Q: What is the target, and where is the site?

A: It is a DUF3293 domain-containing protein from Vibrio, possibly just one domain of it. The site spans a helical stretch, neighboring strands and several loops.

Q: The target sequence is: MRKYQINDWLWQAYASTHFVFSLPFPSPEFSIITAWNPQSCRLSYRENRANNEQLCQQFNSYPWAPVLAGDAAFEWVEESFAVAICLELALNLGRKFEQNAIFYVQNETVFLHSCIDSRCDELGVLSERIYVSG

The starting nanobody is: EVQLVESGGGLVQPGGSLRLSCAASGRTSSLLYIGWFRQAPGQEREFVALINLLFGTTDYSDSAKGRFTISRDNAKNTVYLQMNSLKPEDTGVYFCAAEGLMNFKWTYWGQGTQVTVSS

In silico complex, binder last:
Amino acid sequence: MRKYQINDWLWQAYASTHFVFSLPFPSPEFSIITAWNPQSCRLSYRENRANNEQLCQQFNSYPWAPVLAGDAAFEWVEESFAVAICLELALNLGRKFEQNAIFYVQNETVFLHSCIDSRCDELGVLSERIYVSG
Amino acid sequence: EVQLVESGGGLVQPGGSLRLSCAASGRTSSLLYIGWFRQAPGQEREFVALINLLFGTTDYSDSAKGRFTISRDNAKNTVYLQMNSLKPEDTGVYFCAAEGLMNFKWTYWGQGTQVTVSS
Repeated sequence: MRKYQINDWLWQAYASTHFVFSLPFPSPEFSIITAWNPQSCRLSYRENRANNEQLCQQFNSYPWAPVLAGDAAFEWVEESFAVAICLELALNLGRKFEQNAIFYVQNETVFLHSCIDSRCDELGVLSERIYVSG
Repeated sequence: EVQLVESGGGLVQPGGSLRLSCAASGRTSSLLYIGWFRQAPGQEREFVALINLLFGTTDYSDSAKGRFTISRDNAKNTVYLQMNSLKPEDTGVYFCAAEGLMNFKWTYWGQGTQVTVSS
């Protein structure tokens, strides 16, 4: 049985992700996850909104906030959640919603974690990955 | 609170054009999307188009693609729906709606403006 694997180009695209928070998320540890574009297949806004609504329903007791996640130029943007859940739960949710990867933030450092295998990269300081338009 | 006021509806012949306006006022800084919906008599309200207020990206229903264009005033909280090549099936009440990031509902609605496409 052949497992899907994330090619290096796609992984590097994820590793270049930048974020927009409306307010700093107050937890020293949190995950950034989304249900946008399952399997990296583009869907309409309304389909993606419905997927994110289903994901959000899984956060009953955990603090969360909205986050925009996109490439460095913000030409591609996914509506995402910052949520105060542990890495294991975030990976399980990422898999359930057919995501290739999730982000984990620990003490202001961003990590990229594959939902498909054990691949993990440290991406550096979160403040250096905040998108600034203009 | 956000208030939405539509204008620009009217009677037009098939093949004609109309431009609808949606003026947003109040606490508009919390909004991310403005959209247009329509409702024909005896039908469910249906999505027509939306625009992302931060990035200007748009989405359209299948029936609107190629004929309708949603846009915004660069300086203000006004969104337009340019409707070209109008058909009788476009007849209905057109509503403007707004939502914020990940509210999972269109929270604010205008009162609607009537569009009638008839000979």

How should I read the results?

A: All structures and outcomes are computed, with no experimental confirmation. Numbering is sequential along each chain, not an antibody scheme. Substituted residues are the binder's, and the partners they touch are the target's.

Q: The first step changes Asn52 to Met and Thr57 to Val in CDR2, where neither has a steady contact, and Met102 to Leu in CDR3, which rests on target Pro66, Glu79, Ser80 and Phe81. Which way does binding move?

A: Predicted binding improves, and all three carry forward. Met52 meets target Val77, Val57 grazes it, and Leu102 contacts target Asn52, Pro66 and Phe81. Added nonpolar contact probably helps, though the credit is shared.

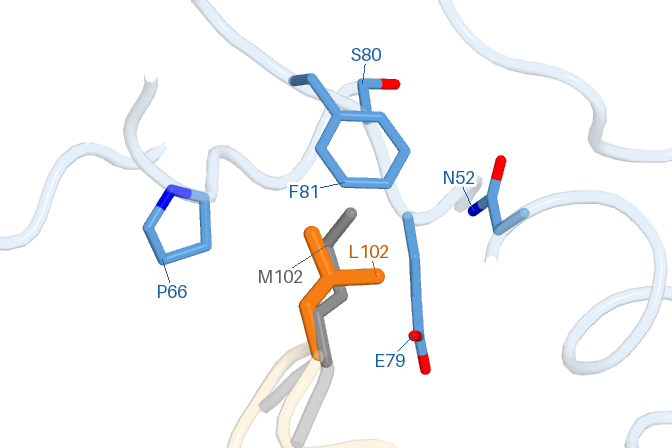
Met102 to Leu near target Pro66 and Phe81, with the old side chain gray, the new orange and the target blue. In every panel, a dashed line is a polar contact in that particular model; some don't hold up in repeat predictions, and the text doesn't count them.

Q: Next come Leu32 to Met in CDR1, Asp59 to Phe in CDR2 and Leu101 to Ile in CDR3. Leu32 touches target Leu68, Asp59 hydrogen-bonds to Tyr45's backbone, and Leu101 covers Pro66, Val67, Leu68 and Glu79. Any benefit?

A: None. The set is a large predicted liability, with no reliable placement. Phenylalanine cannot make aspartate's hydrogen bond, which may contribute.

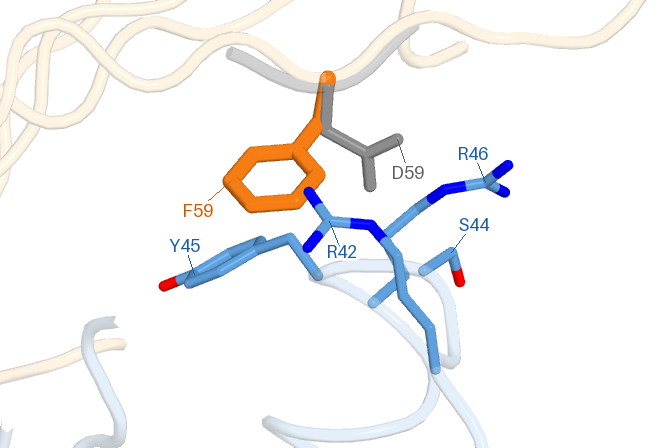
Asp59 to Phe, overlaid on the earlier pose near target Tyr45 and Arg46.

Q: Would Tyr33 to Pro with Leu101 to Ile mature affinity? Tyr33, in CDR1, touches target Tyr45 and hydrogen-bonds to Glu79, which Leu101 also contacts.

A: No, predicted affinity erodes sharply, and the pose is uncertain. Proline gives up that hydrogen bond and isoleucine branches nearer the backbone, but their effects cannot be separated.

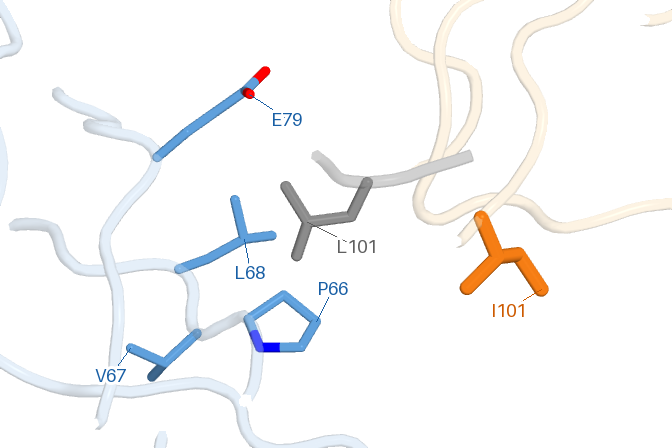
Leu101 to Ile, overlaid on the earlier pose near target Pro66 and Leu68.

Q: Is binding lost with Val57 to Leu, Asp59 to Pro and, in CDR3, Trp106 to Tyr? Val57 brushes target Val77, Asp59 bonds to Tyr45, and Trp106 skims Tyr45 and Arg49.

A: Yes, predicted binding declines steeply, with no dependable pose. Proline removes the carboxylate and may distort the binder's backbone.

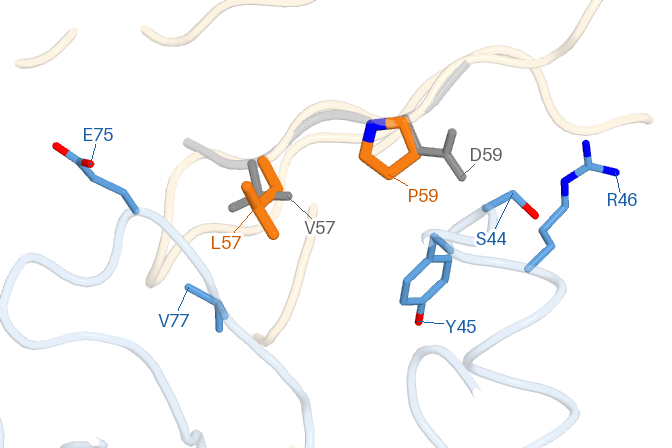
Asp59 to Pro and Val57 to Leu, overlaid on the earlier pose near target Tyr45 and Val77.

Q: Which direction follows from Leu50 to Val in CDR2, Asp59 to Arg and Leu102 to Asp? The first two touch target Tyr45, and Leu102 touches Asn52, Pro66 and Phe81.

A: Predicted binding deteriorates greatly, and no placement is convincing. Arg59 could repel target Arg46, while Asp102 brings charge to a largely nonpolar patch.

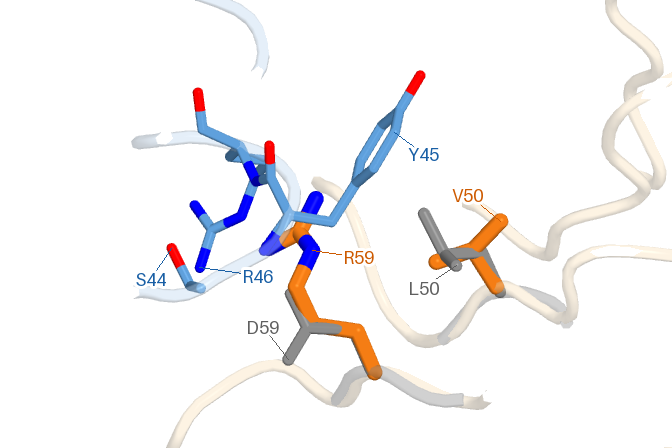
Asp59 to Arg and Leu50 to Val, overlaid on the earlier pose near target Tyr45 and Arg46.

Q: Is there any benefit from Tyr33 to Pro, Leu101 to Ile and Phe55 to Gly? The first two share target Glu79, while Phe55, in CDR2, lies against Leu68, Phe74, Val77 and Tyr131.

A: Yes, a predicted benefit, making this the best design so far. Pro33 contacts target Tyr45, Ile101 contacts Pro66, and Gly55 forms a backbone-to-backbone hydrogen bond with Phe74. Binder Leu31 gains Val20 and Ser22, and Met52 gains Trp36. The other two substitutions fare badly without Gly55, so it makes the difference here, perhaps by letting the loop settle closer.

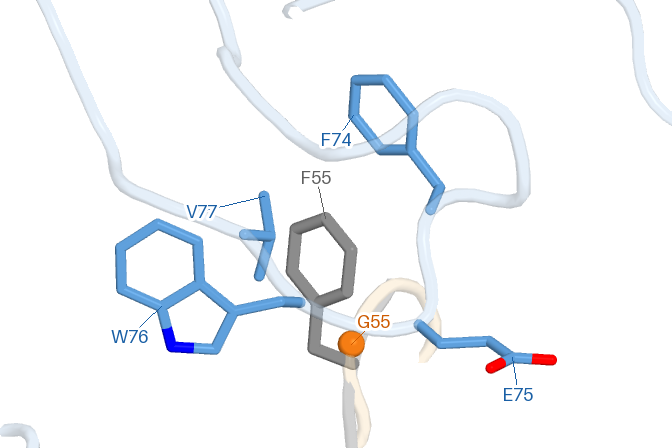
Phe55 to Gly near target Phe74, with the old binder overlaid on the new pose.

Q: Do Leu102 to Pro and Phe104 to Pro mature affinity? Leu102 touches target Pro66, Glu79 and Phe81. Phe104, also in CDR3, lies against Arg49, Asn52, Glu53, Cys56 and Phe81, and its backbone hydrogen-bonds to Arg49.

A: No, expected affinity erodes badly, with no trustworthy pose. Two prolines remove bulky side chains and probably reshape the loop.

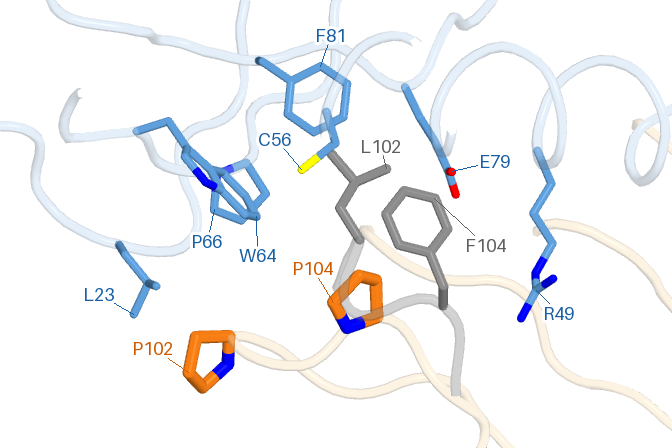
Phe104 to Pro and Leu102 to Pro, overlaid on the earlier pose near target Arg49 and Phe81.

Q: Is binding lost with Leu31 to Val in CDR1, Leu54 to Val in CDR2 and Phe104 to Ile? These touch target Val20 and Ser22, Phe74, and the helix around Arg49, respectively.

A: Yes, modelled binding falls a long way, and the placement is unclear. All three stay hydrophobic but shrink, so they may no longer reach their partners.

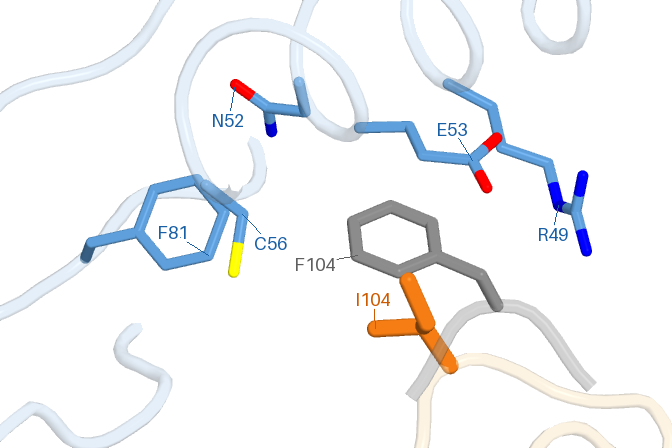
Phe104 to Ile, overlaid on the earlier pose near target Arg49 and Cys56.

Q: Where does binding go with Leu50 to Tyr, Gly55 to Leu and Phe104 to Tyr? Leu50 touches target Tyr45, Gly55 bonds to Phe74, and Phe104 sits against the helix.

A: It deteriorates markedly in the prediction, without a settled pose. Every side chain grows, so crowding is plausible.

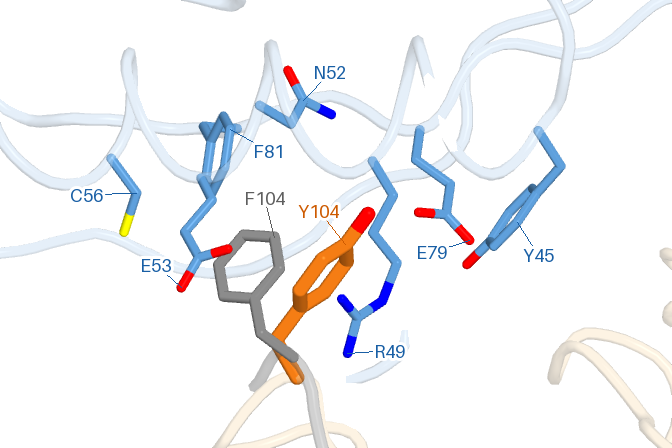
Phe104 to Tyr, overlaid on the earlier pose near target Glu53 and Cys56.

Q: Any benefit from Gly55 to Asn and Ile101 to Leu, which currently meet target Phe74 and Pro66, respectively?

A: None, the pair is a predicted liability. The pose shifts: Asn55 hydrogen-bonds to target Glu75's backbone, and Leu101 moves to Ser22 and Leu68. Binder Met52 loses Trp36 and Tyr45, and Leu31 loses Ser22, which may outweigh the gains.

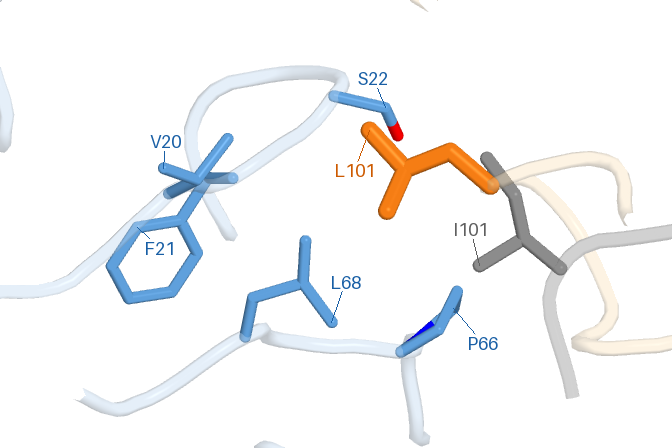
Ile101 to Leu near target Ser22, Pro66 and Leu68.

Q: Would Pro33 to Tyr with Phe104 to Trp mature affinity? Pro33 rests on target Tyr45, and Phe104 on the helix and Phe81.

A: No, predicted affinity erodes. Both new residues hydrogen-bond to target Glu79, but Trp104 lacks the contacts with Asn52, Glu53 and Cys56. Binder Leu31 and Phe47 also lose partners. The extra hydrogen bonds apparently do not repay the lost packing.

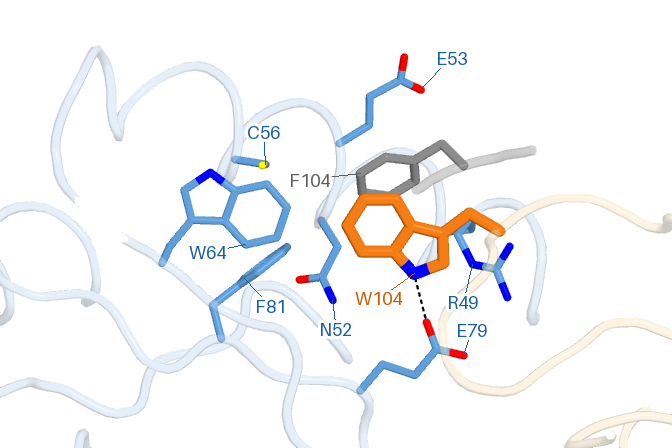
Phe104 to Trp near target Arg49, Glu79 and Phe81.

Q: Is binding lost with Pro33 to Leu, at target Tyr45, and Gly55 to Ile, at the backbone bond with Phe74?

A: Yes, computed binding declines. Leu33 keeps Tyr45, while Ile55 touches Val77 instead of Phe74. Binder Leu31 loses Val20 and Ser22, and Met52 loses Trp36, suggesting that added bulk holds the loops away.

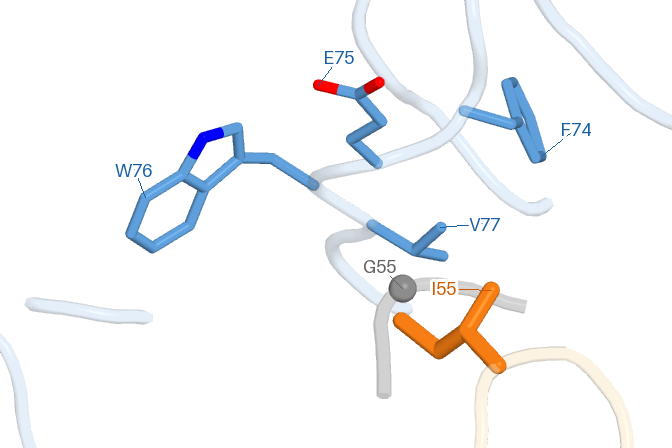
Gly55 to Ile near target Phe74 and Val77.

Q: Which way does binding move with Leu32 to Phe in CDR1 and Gly100 to Lys in CDR3? Neither position has a steady target contact.

A: Predicted binding improves, and this becomes the best design so far. Neither new residue holds a contact either. Binder Leu54 gains target Leu68 and Tyr131, and Ile101 gains Leu68, while the Gly55 bond to Phe74 and the Glu99 bond to Tyr45 disappear. The effect may be indirect, through loop shape; the contacts do not settle it.

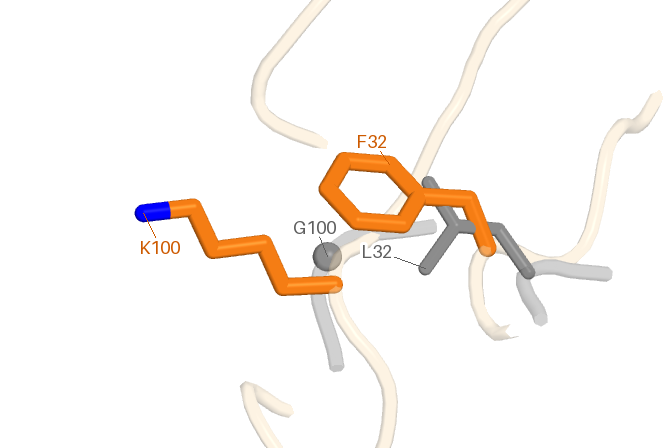
Leu32 to Phe and Gly100 to Lys, with no target residue close enough to draw.

Q: Any benefit from Asp59 to Thr and Phe104 to Arg? Asp59 now bonds to the backbone of target Tyr45 and Arg46 and forms a salt bridge with Arg46. Phe104 still lies against the helix.

A: None. They are a severe predicted liability, leaving the pose in doubt. Threonine cannot keep the salt bridge, and Arg104 may repel target Arg49.

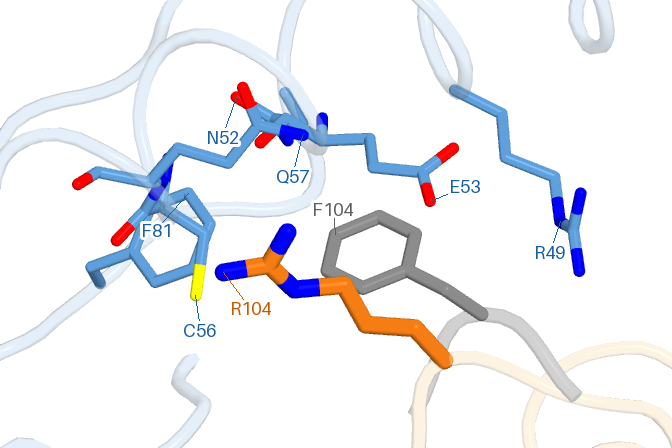
Phe104 to Arg, overlaid on the earlier pose near target Arg49 and Glu53.

Q: Would Val57 to Phe, Leu102 to Ile and Phe104 to Gln mature affinity? Val57 touches target Tyr45, Leu102 touches Asn52, Trp64, Pro66, Glu79 and Phe81, and Phe104 covers the helix.

A: No, predicted affinity erodes heavily, with no credible placement. Replacing the ring at 104 with a polar group may contribute, as may the other two shape changes.

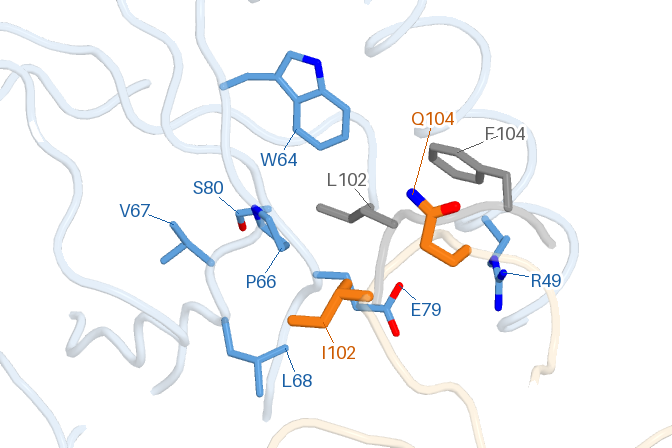
Leu102 to Ile and Phe104 to Gln near target Arg49, Trp64 and Pro66.

Q: Is binding lost with Leu54 to Gly, Ile101 to Val and Leu102 to Phe? Leu54 touches target Leu68, Phe74 and Tyr131, Ile101 touches Pro66, Leu68 and Glu79, and Leu102 reaches Trp64 and Phe81.

A: Yes, predicted binding drops sharply. Gly54 only grazes its neighbors, Val101 keeps just Pro66, and Phe102 moves toward Val67 and Leu68, leaving Asn52, Trp64 and Phe81. Thinner hydrophobic packing is the likely cause.

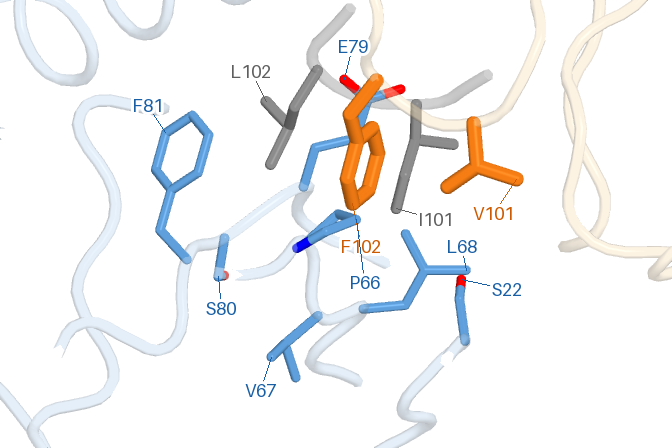
Leu102 to Phe and Ile101 to Val near target Pro66, Leu68 and Phe81.

Q: Which design is best overall?

A: The one carrying Phe32, Pro33, Met52, Gly55, Val57, Lys100, Ile101 and Leu102. It has a confident modelled interface and far better predicted binding than the start.

Its sequence is: EVQLVESGGGLVQPGGSLRLSCAASGRTSSLFPIGWFRQAPGQEREFVALIMLLGGVTDYSDSAKGRFTISRDNAKNTVYLQMNSLKPEDTGVYFCAAEKILNFKWTYWGQGTQVTVSS

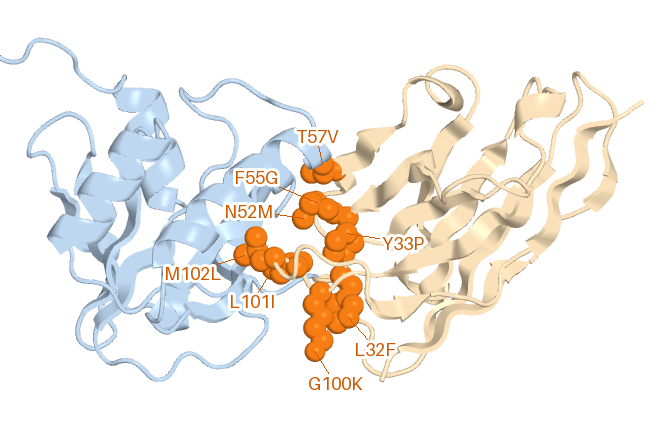
The final complex, target pale blue and binder pale orange, with changed side chains as orange spheres.

Q: What does this target want from a binder?

A: The predictions favor well-fitted hydrophobic side chains: binder Ile101 and Leu102 around target Pro66, Phe104 against the helix, Leu54 at Phe74 and Tyr131, and Leu31 at Val20. Binder Pro33, Leu50, Met52 and Val57 surround target Tyr45. Acidic residues suit the arginines, with binder Asp59 pairing with Arg46 and Glu99 with Arg49.

They disfavor replacing Asp59 or Phe104, putting charge or proline at 102, shrinking Leu54, and adding a side chain at 55 alongside Pro33 and Ile101. Substitutions always come in groups, so these preferences are mostly inferences about combinations.